Antibody variants against a bacterial helix-turn-helix protein

A histidine in a loop just past the end of a helix, able both to pack with its ring and to form hydrogen bonds, is the most distinctive residue of this site. The target was a bacterial helix-turn-helix domain-containing protein, possibly one domain of a longer chain, and the binder was an antibody Fv.

Target sequence: MMPHPKKRAPTPEEVRAARSAAGMTQTEAAETVHMSMRAWQQWEGGERTMPPGLFELFMIKTGQWPVDNDSEDDGN

Starting Fv: VH: QVQLQQSGPRLVRPSQTLSLTCAISGDSVSNEYSSWNWIRQSPSRGLEWLGYTFEQLGWQNDYAVSVKSRITVNPDTSRNQFTLQLNSVTPEDTALYYCARQVDGYYRLYWGQGTLVTVSS VL: QSALTQPASVSGSPGQSITISCTGTSSDIGRRDTVSWYQQHPDKAPKVLLYYVFKRASGVSSRFSGSKSGNTASLTISGLQAEDQADYHCSSFVNALILVFGGGTKLTVL

Here is the predicted structure of the unmutated complex.
Amino acid sequence: MMPHPKKRAPTPEEVRAARSAAGMTQTEAAETVHMSMRAWQQWEGGERTMPPGLFELFMIKTGQWPVDNDSEDDGN
Amino acid sequence: QVQLQQSGPRLVRPSQTLSLTCAISGDSVSNEYSSWNWIRQSPSRGLEWLGYTFEQLGWQNDYAVSVKSRITVNPDTSRNQFTLQLNSVTPEDTALYYCARQVDGYYRLYWGQGTLVTVSS
Amino acid sequence: QSALTQPASVSGSPGQSITISCTGTSSDIGRRDTVSWYQQHPDKAPKVLLYYVFKRASGVSSRFSGSKSGNTASLTISGLQAEDQADYHCSSFVNALILVFGGGTKLTVL
């Protein structure tokens, strides 16, 4: 069993670090990826794993990652 | 590679229940990163999202307002599939029905092959 | 009747660029980055071209590009080819799991 080669779900610590690097509250971070603050809190608290695609969207929108249109890891 | 294979009857009488099945290969219906959707297409209304089933901290469902009183979407974990039931159909429910996989966090759909369902006497 | 508005038809000649618009509201397009585009050939299921407004799905030609301005998303096809003749649908998610569609655009390659 193998996740997609170039992406894995972030750890709770990585999620918190990404939000802190963006200078955002949990509410602002959640809105960036079109989710509720409660969903974001669950990701940072480890109750649920943040989807890799939402983490990618967050990182692109906050300028922490470049856009990668040549990736073959599209979830299918 | 994930694939969706649809099955179900092509003719349904008015007032009966339309039932369709979507079998999944390459993913699990209980995958917490995938929601399982039904969409229909007709010349008069175009593409219409109908509803989903999704296992994320328990099974969740939601349905389009236009069909909410008549629709049920259910997972079947033992067969790795999900179903559409639409009660009390009329000829206005005649459409090409698609199942579709939404991968959470990617905001896009992967579609089954479609099933044309005709509702008539 | 569609939640998102697309032109009913667009045409172009081989080698040209064309743009298909998809107009909604601030709540489905303006404030969200969840627009996706699907290509549908006759008697075939829709196939995803773009998501996140601008990102191409795996295997999709760089001739396809996407953008948005205000409440309007756009699909641009450069270097138009005969096989691009198809129906094109836009969609957006109005929350994490619920989506709406445009009315569809028939592209004719002349």
């Amino acid at each position: 069993m193998m996740p997609h080669p170039k992406k894995r779900a972030p750890t709770p610590e990585e999620v918190r670090a990404a939000r802190s690097a963006a200078g955002m509250t949990q509410t602002e971070a959640a809105e960036t990826v079109h989710m509720s603050m409660r969903a974001w809190q669950q990701w940072e608290g480890g109750e649920r794993t943040m989807p890799p695609g939402l983490f990618e969207l967050f990182m692109i929108k906050t300028g922490q990652w470049p856009v990668d249109n040549d990736s073959e890891d599209d979830g299918n | 590679q994930v694939q969706l294979q649809q099955s179900g009857p092509r003719l349904v009488r008015p007032s009966q229940t339309l039932s369709l099945t979507c079998a999944i290969s390459g993913d699990s219906v209980s995958n917490e990163y995938s929601s399982w959707n039904w969409i229909r297409q007709s010349p008069s209304r175009g593409l219409e999202w109908l509803g989903y089933t999704f296992e994320q901290l328990g099974w969740q469902n939601d349905y389009a307002v236009s069909v909410k009183s008549r629709i049920t979407v259910n997972p079947d974990t033992s067969r790795n599939q999900f179903t559409l039931q639409l009660n009390s159909v009329t000829p206005e429910d005649t459409a090409l029905y698609y199942c579709a996989r939404q991968v959470d966090g990617y905001y896009r759909l992967y579609w089954g092959q479609g099933t044309l369902v005709t509702v008539s006497s | 009747q569609s939640a998102l508005t697309q032109p009913a038809s667009v045409s172009g000649s081989p080698g040209q660029s064309i743009t298909i618009s998809c107009t909604g509201t601030s709540s489905d397009i303006g404030r969200r980055d969840t627009v996706s585009w699907y290509q549908q050939h006759p008697d075939k299921a829709p196939k995803v071209l773009l998501y996140y407004v601008f990102k191409r799905a795996s295997g999709v030609s760089s001739r396809f590009s996407g953008s948005k301005s205000g409440n309007t998303a756009s699909l641009t096809i450069s270097g138009l080819q005969a096989e691009d003749q198809a129906d094109y649908h836009c969609s957006s998610f109005v929350n994490a799991l619920i989506l709406v569609f445009g009315g569809g655009t028939k592209l004719t390659v002349l």

All structures were computed, as was every judgement that a mutation strengthened, weakened or preserved binding; nothing was measured. Numbering runs sequentially along each chain and follows no antibody scheme. Each mutant was made from the running best, initially the starting Fv, and compared with it.

Light-chain Y52N+S58N came out behind in the prediction. Both mutations put asparagine into CDR-L2, one at the expense of an aromatic ring. Neither the start nor the mutant could be placed reliably on the target, so no particular contact explained the loss.

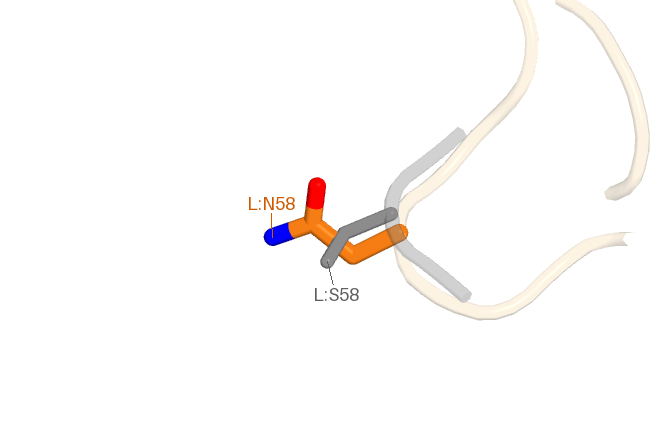
Light-chain S58N, with the old binder laid onto the new pose, the old side chain gray and the new one orange; target residues, blue in these close-ups, are too distant to appear here. Here and below, any dashes link polar atoms that lie close in one sampled model; a bond that most other predictions lack is treated as absent in the text.

Heavy-chain Y33D+Y110N was predicted to bind more weakly. Tyrosines in CDR-H1 and CDR-H3 gave way to smaller polar residues. Losing two broad packing surfaces may have mattered, but the pose remained uncertain and the two effects could not be separated.

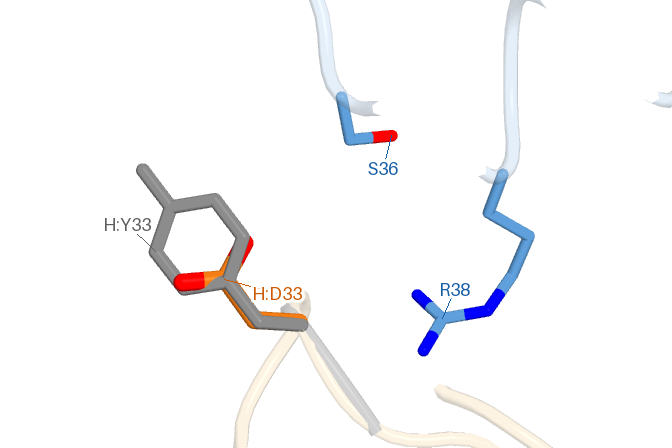
Heavy-chain Y33D near target S36 and R38, with the old binder laid onto the new pose.

Heavy-chain Q56Y + light-chain G30D fell behind the start in the prediction. It added a ring to CDR-H2 and replaced a flexible CDR-L1 glycine with an acid, without producing a dependable model of the interface.

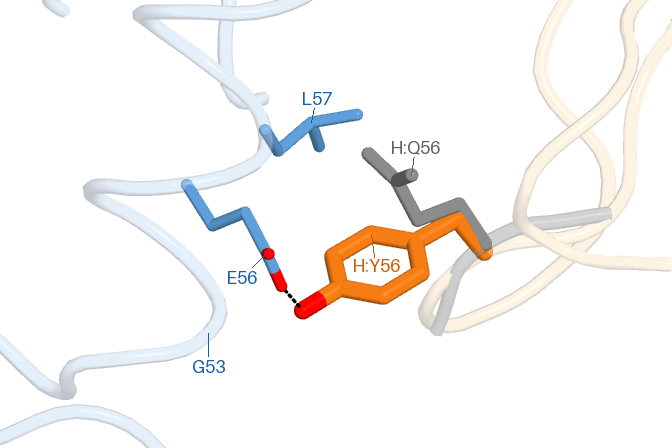
Heavy-chain Q56Y near target G53, E56 and L57, with the old binder overlaid on the new pose.

Heavy-chain Q56F, on its own, was predicted to bind more weakly. There were no trustworthy contacts to compare, but the single mutation suggested that a rigid hydrophobic ring suited this position less well than glutamine's flexible, polar side chain.

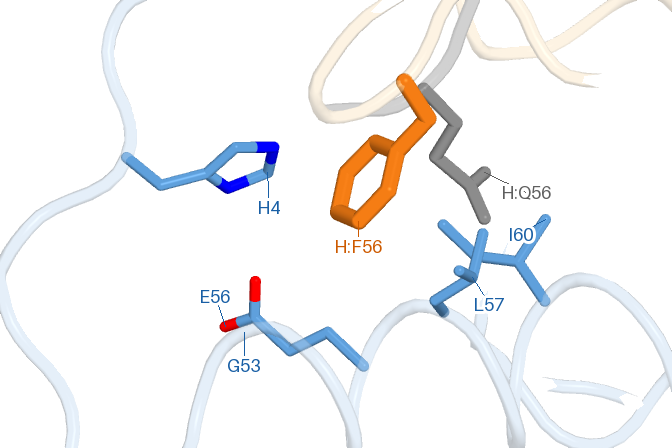
Heavy-chain Q56F among target H4, G53, E56, L57 and I60, with the old binder overlaid on the new pose.

The prediction put heavy-chain D104Y + light-chain F54S behind. CDR-H3 exchanged a negative charge for a ring while CDR-L2 lost a ring. With the binding geometry unresolved, neither mutation could be singled out.

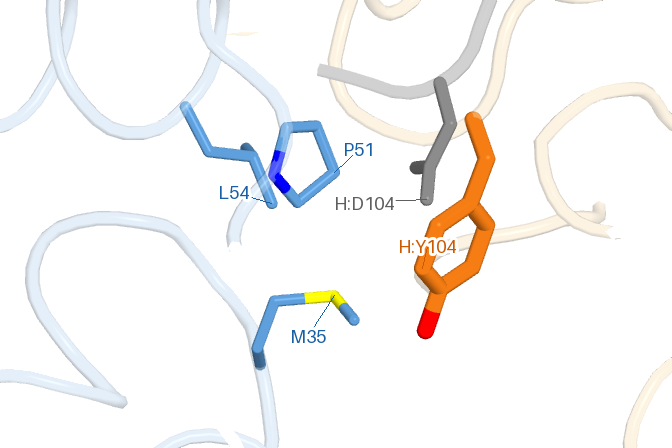
Heavy-chain D104Y beside target M35, P51 and L54.

Heavy-chain Q56Y+G105S came out behind in the prediction. Here the CDR-H2 tyrosine was paired with a serine in CDR-H3, and again no clear pose emerged. Both mutants carrying Q56Y had lost ground, which cast suspicion on the tyrosine without isolating it.

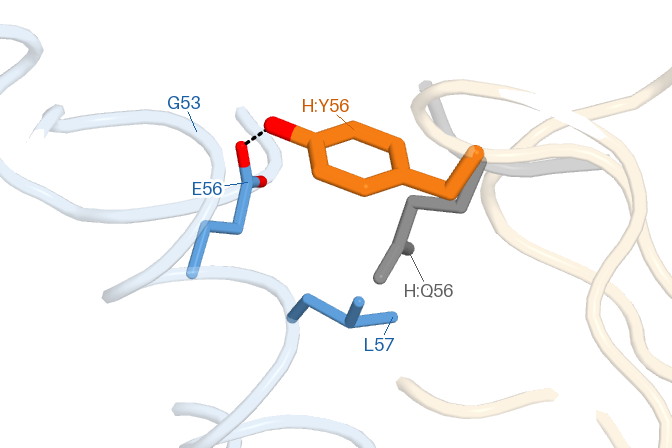
Heavy-chain Q56Y with target G53, E56 and L57, the old binder superimposed on the new pose.

Heavy-chain R101Q+Y107F came out about level in the prediction and was not carried forward. In the mutant's CDR-H3, Q101 made no lasting contact, while F107 rested against target H34 and L54. A histidine and a leucine are plausible partners for an aromatic ring, but the two mutations together brought no clear gain.

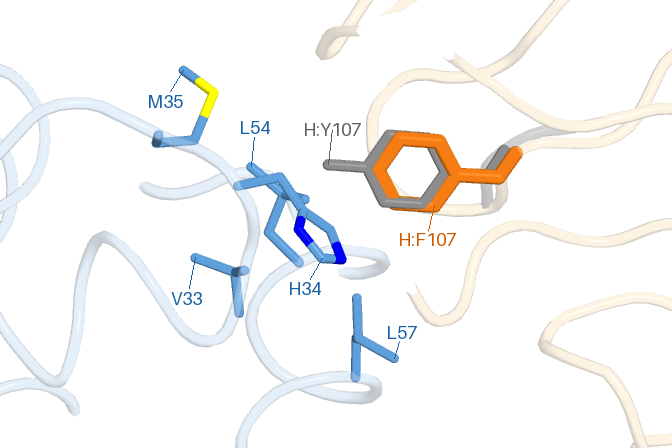
Heavy-chain Y107F among target V33, H34, M35, L54 and L57.

With heavy-chain Q56W, the Fv was predicted to bind more weakly. Its placement was too uncertain to show why. Tryptophan and phenylalanine had now each fallen short as single mutations, supporting the inference that large aromatic side chains were unwelcome here.

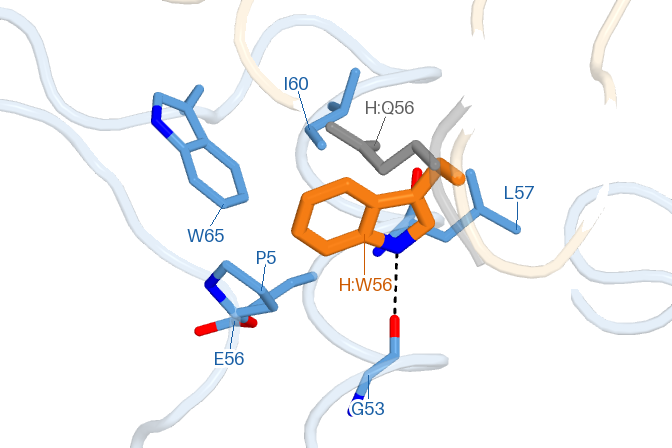
Heavy-chain Q56W near target P5, G53, E56, L57, I60 and W65, with the old binder laid onto the new pose.

Heavy-chain G105L + light-chain F54W finished behind in the prediction. Both mutations added bulk, and the leucine also restricted the CDR-H3 backbone. Both replacements of this glycine had come in losing pairs, so its flexibility may have been useful, though no reliable contacts supported that reading.

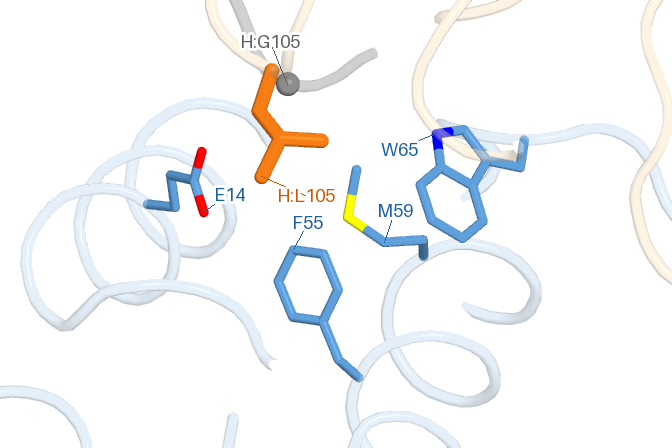
Heavy-chain G105L near target E14, F55, M59 and W65, with the old binder laid onto the new pose.

Light-chain T34P was predicted to bind more weakly, leaving the start as the running best. Proline removes a backbone hydrogen-bond donor and constrains the chain, so it may have distorted CDR-L1. Neither model was firm enough to confirm this.

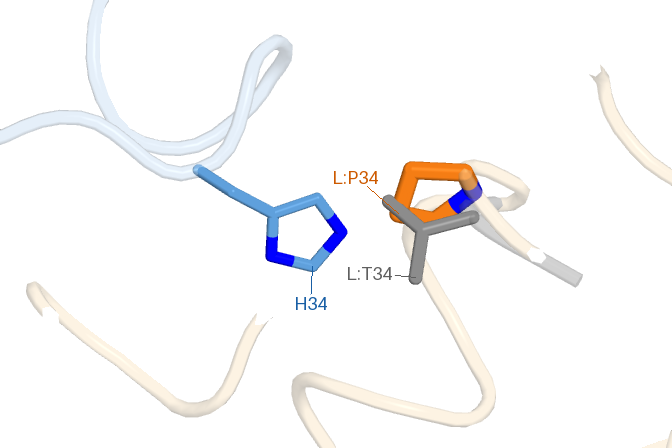
Light-chain T34P beside target H34.

Heavy-chain L57Q came out ahead in the prediction and became the running best. Where the leucine version had no settled position on the target, the new CDR-H2 glutamine lay against the target loop residue R48. A polar amide is probably a better neighbour for an arginine than a purely hydrophobic side chain, although the modelled contact was packing alone.

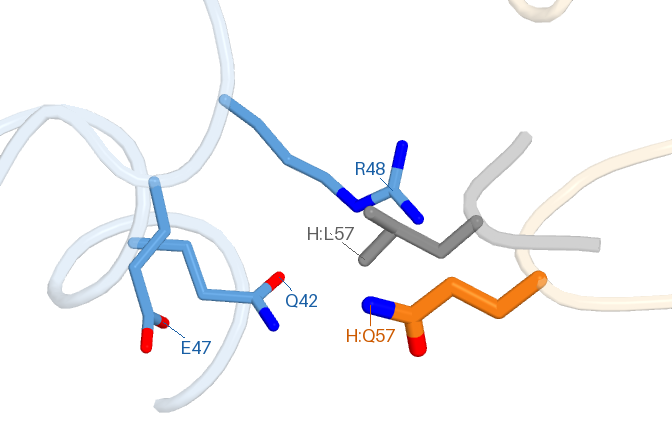
Heavy-chain L57Q with target Q42, E47 and R48.

On that background, light-chain F54N was predicted to bind more weakly. The CDR-L2 phenylalanine had covered target I60 and V67, and with asparagine the pose became uncertain again. A small polar residue presumably could not replace a ring against these two aliphatic side chains.

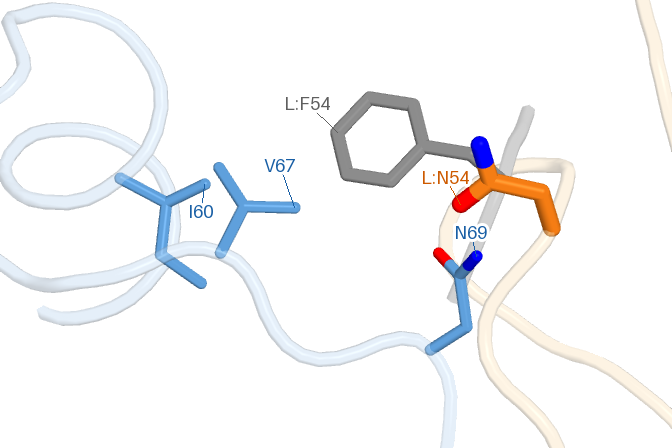
Light-chain F54N with target I60, V67 and N69.

Heavy-chain Y110N + light-chain A57K came out behind in the prediction. Heavy-chain Y110 had leaned on N76, the target's terminal residue, whereas light-chain A57 in CDR-L2 had no consistent partner. The mutant lacked a well-defined pose. Losing the tyrosine's packing was one possible cause, but Y110N was never tested alone.

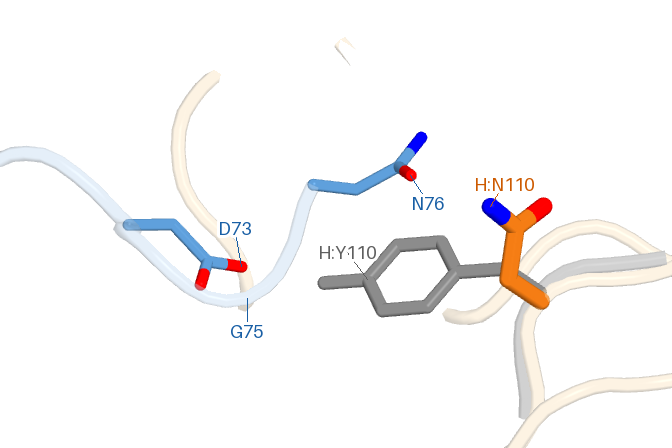
Heavy-chain Y110N near target D73, G75 and N76, with the mutant laid onto the earlier design's pose.

For heavy-chain V103R + light-chain F93S, the prediction was weaker binding. Heavy-chain V103 had only grazed target G75, and light-chain F93 in CDR-L3 had made no stable contact, yet the mutant could no longer be placed with confidence. Those sparse contacts did not explain the result; the phenylalanine may have supported the antibody's own loops.

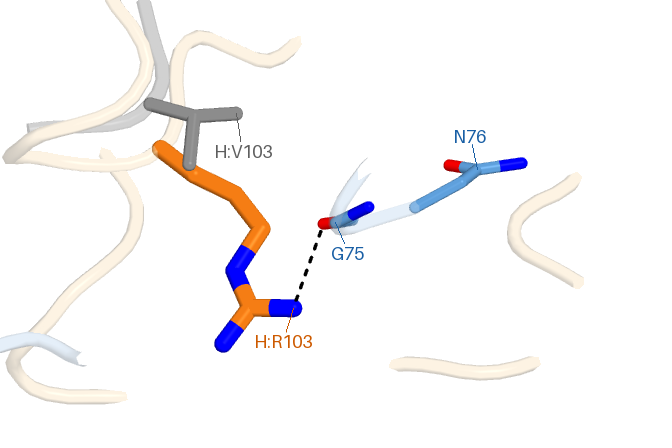
Heavy-chain V103R near target G75 and N76.

Heavy-chain R101G+V103R was predicted to bind far more tightly and became the running best. Heavy-chain R101 had hydrogen-bonded to the backbone of target G75, a contact that glycine gave up, and the new R103 merely brushed target G75 and N76. The gains appeared further along CDR-H3: heavy-chain D104 formed a backbone-to-backbone hydrogen bond with target G53, and heavy-chain Y106 hydrogen-bonded to target E56. Light-chain D33 meanwhile lost its packing against target K61.

The pair may have let CDR-H3 settle more closely against the target helix. Since V103R had also appeared in a losing mutant, the freedom supplied by glycine was an attractive explanation, but neither mutation was isolated.

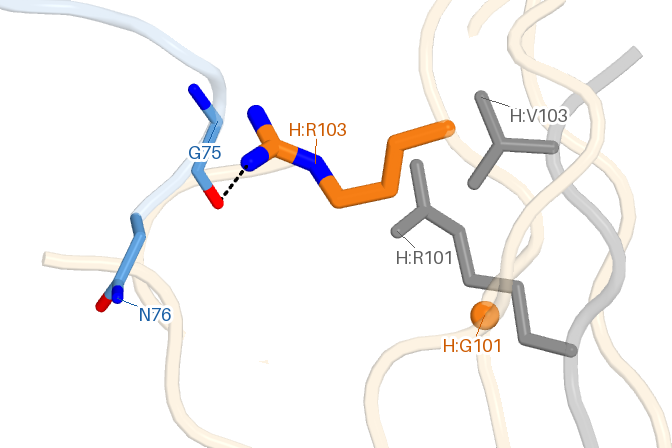
Heavy-chain R101G+V103R near target G75 and N76.

Heavy-chain R103I + light-chain K55M came out ahead in the prediction and was kept. Isoleucine gave up the arginine's faint contact with the target's tail. In CDR-L2, methionine retained the lysine's packing against target I60 but lost its salt bridge to target E56, which gained a hydrogen bond from light-chain Y51. Light-chain D33 regained its packing against target K61, while heavy-chain Y110 came away from target G75 and light-chain F54 from target V67.

An uncharged methionine plausibly suited the hydrophobic I60, with the new hydrogen bond offsetting the lost salt bridge. The gain could not be assigned to either mutation, but it showed that the prediction did not require arginine at heavy-chain position 103.

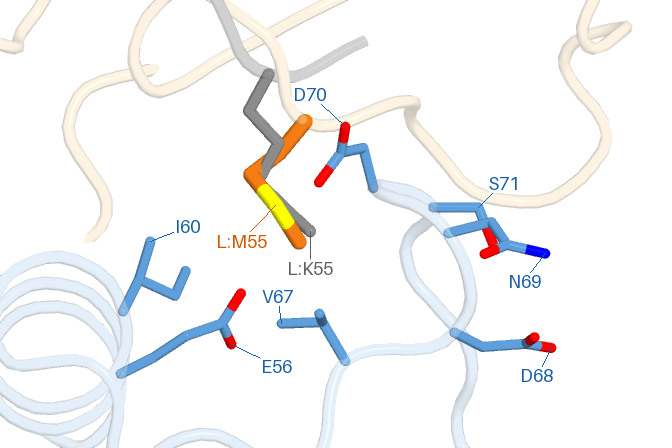
Light-chain K55M with target E56, I60 and the stretch from V67 to S71.

That mutant was the overall best, carrying heavy-chain L57Q+R101G+V103I and light-chain K55M relative to the start. It was predicted to bind far more tightly than the starting Fv, and its interface was modelled with confidence.

Final Fv: VH: QVQLQQSGPRLVRPSQTLSLTCAISGDSVSNEYSSWNWIRQSPSRGLEWLGYTFEQQGWQNDYAVSVKSRITVNPDTSRNQFTLQLNSVTPEDTALYYCAGQIDGYYRLYWGQGTLVTVSS VL: QSALTQPASVSGSPGQSITISCTGTSSDIGRRDTVSWYQQHPDKAPKVLLYYVFMRASGVSSRFSGSKSGNTASLTISGLQAEDQADYHCSSFVNALILVFGGGTKLTVL

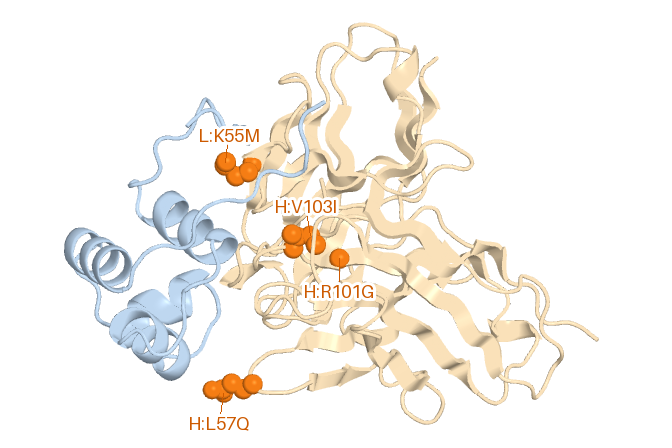
The whole final complex, with the target pale blue, the binder pale orange and the side chains that differ from the start as orange spheres.

The predictions favored a binder that covered the target helix from P52 to K61 together with the nearby H34. Along the helix, heavy-chain D104 and light-chain Y52 hydrogen-bonded to the backbone of target G53, and heavy-chain Y106 and the light-chain framework residue Y51 to target E56. Heavy-chain Y107 lay across target H34, L54 and L57 and bonded to the backbone of target V33. Tyrosine, offering both a ring and a hydroxyl, appeared well suited to this mixed surface. Target I60 took hydrophobic partners, light-chain F54 and M55. Light-chain R32, D33 and T34 gathered around target H34, with the aspartate also forming a salt bridge to target K61.

Around this core, the favored design set heavy-chain Y33 against target T49, P51 and P52, and the polar heavy-chain Q56 and Q57 against target R48. It met the acidic tail with arginines: heavy-chain R108 paired with target E72, and light-chain R56 bonded to the backbone of target N69. Many of these positions were never varied alone, so their roles rested mainly on the modelled structure. Heavy-chain G101 and I103 made no persistent contact and may have served by shaping CDR-H3.

The predictions disfavored aromatic rings at heavy-chain position 56, leucine in place of glutamine at heavy-chain 57, proline at light-chain 34 and asparagine at light-chain 54. On the weaker evidence of paired mutations, they also argued against replacing heavy-chain Y33, D104, G105 or Y110, or light-chain Y52 or F93.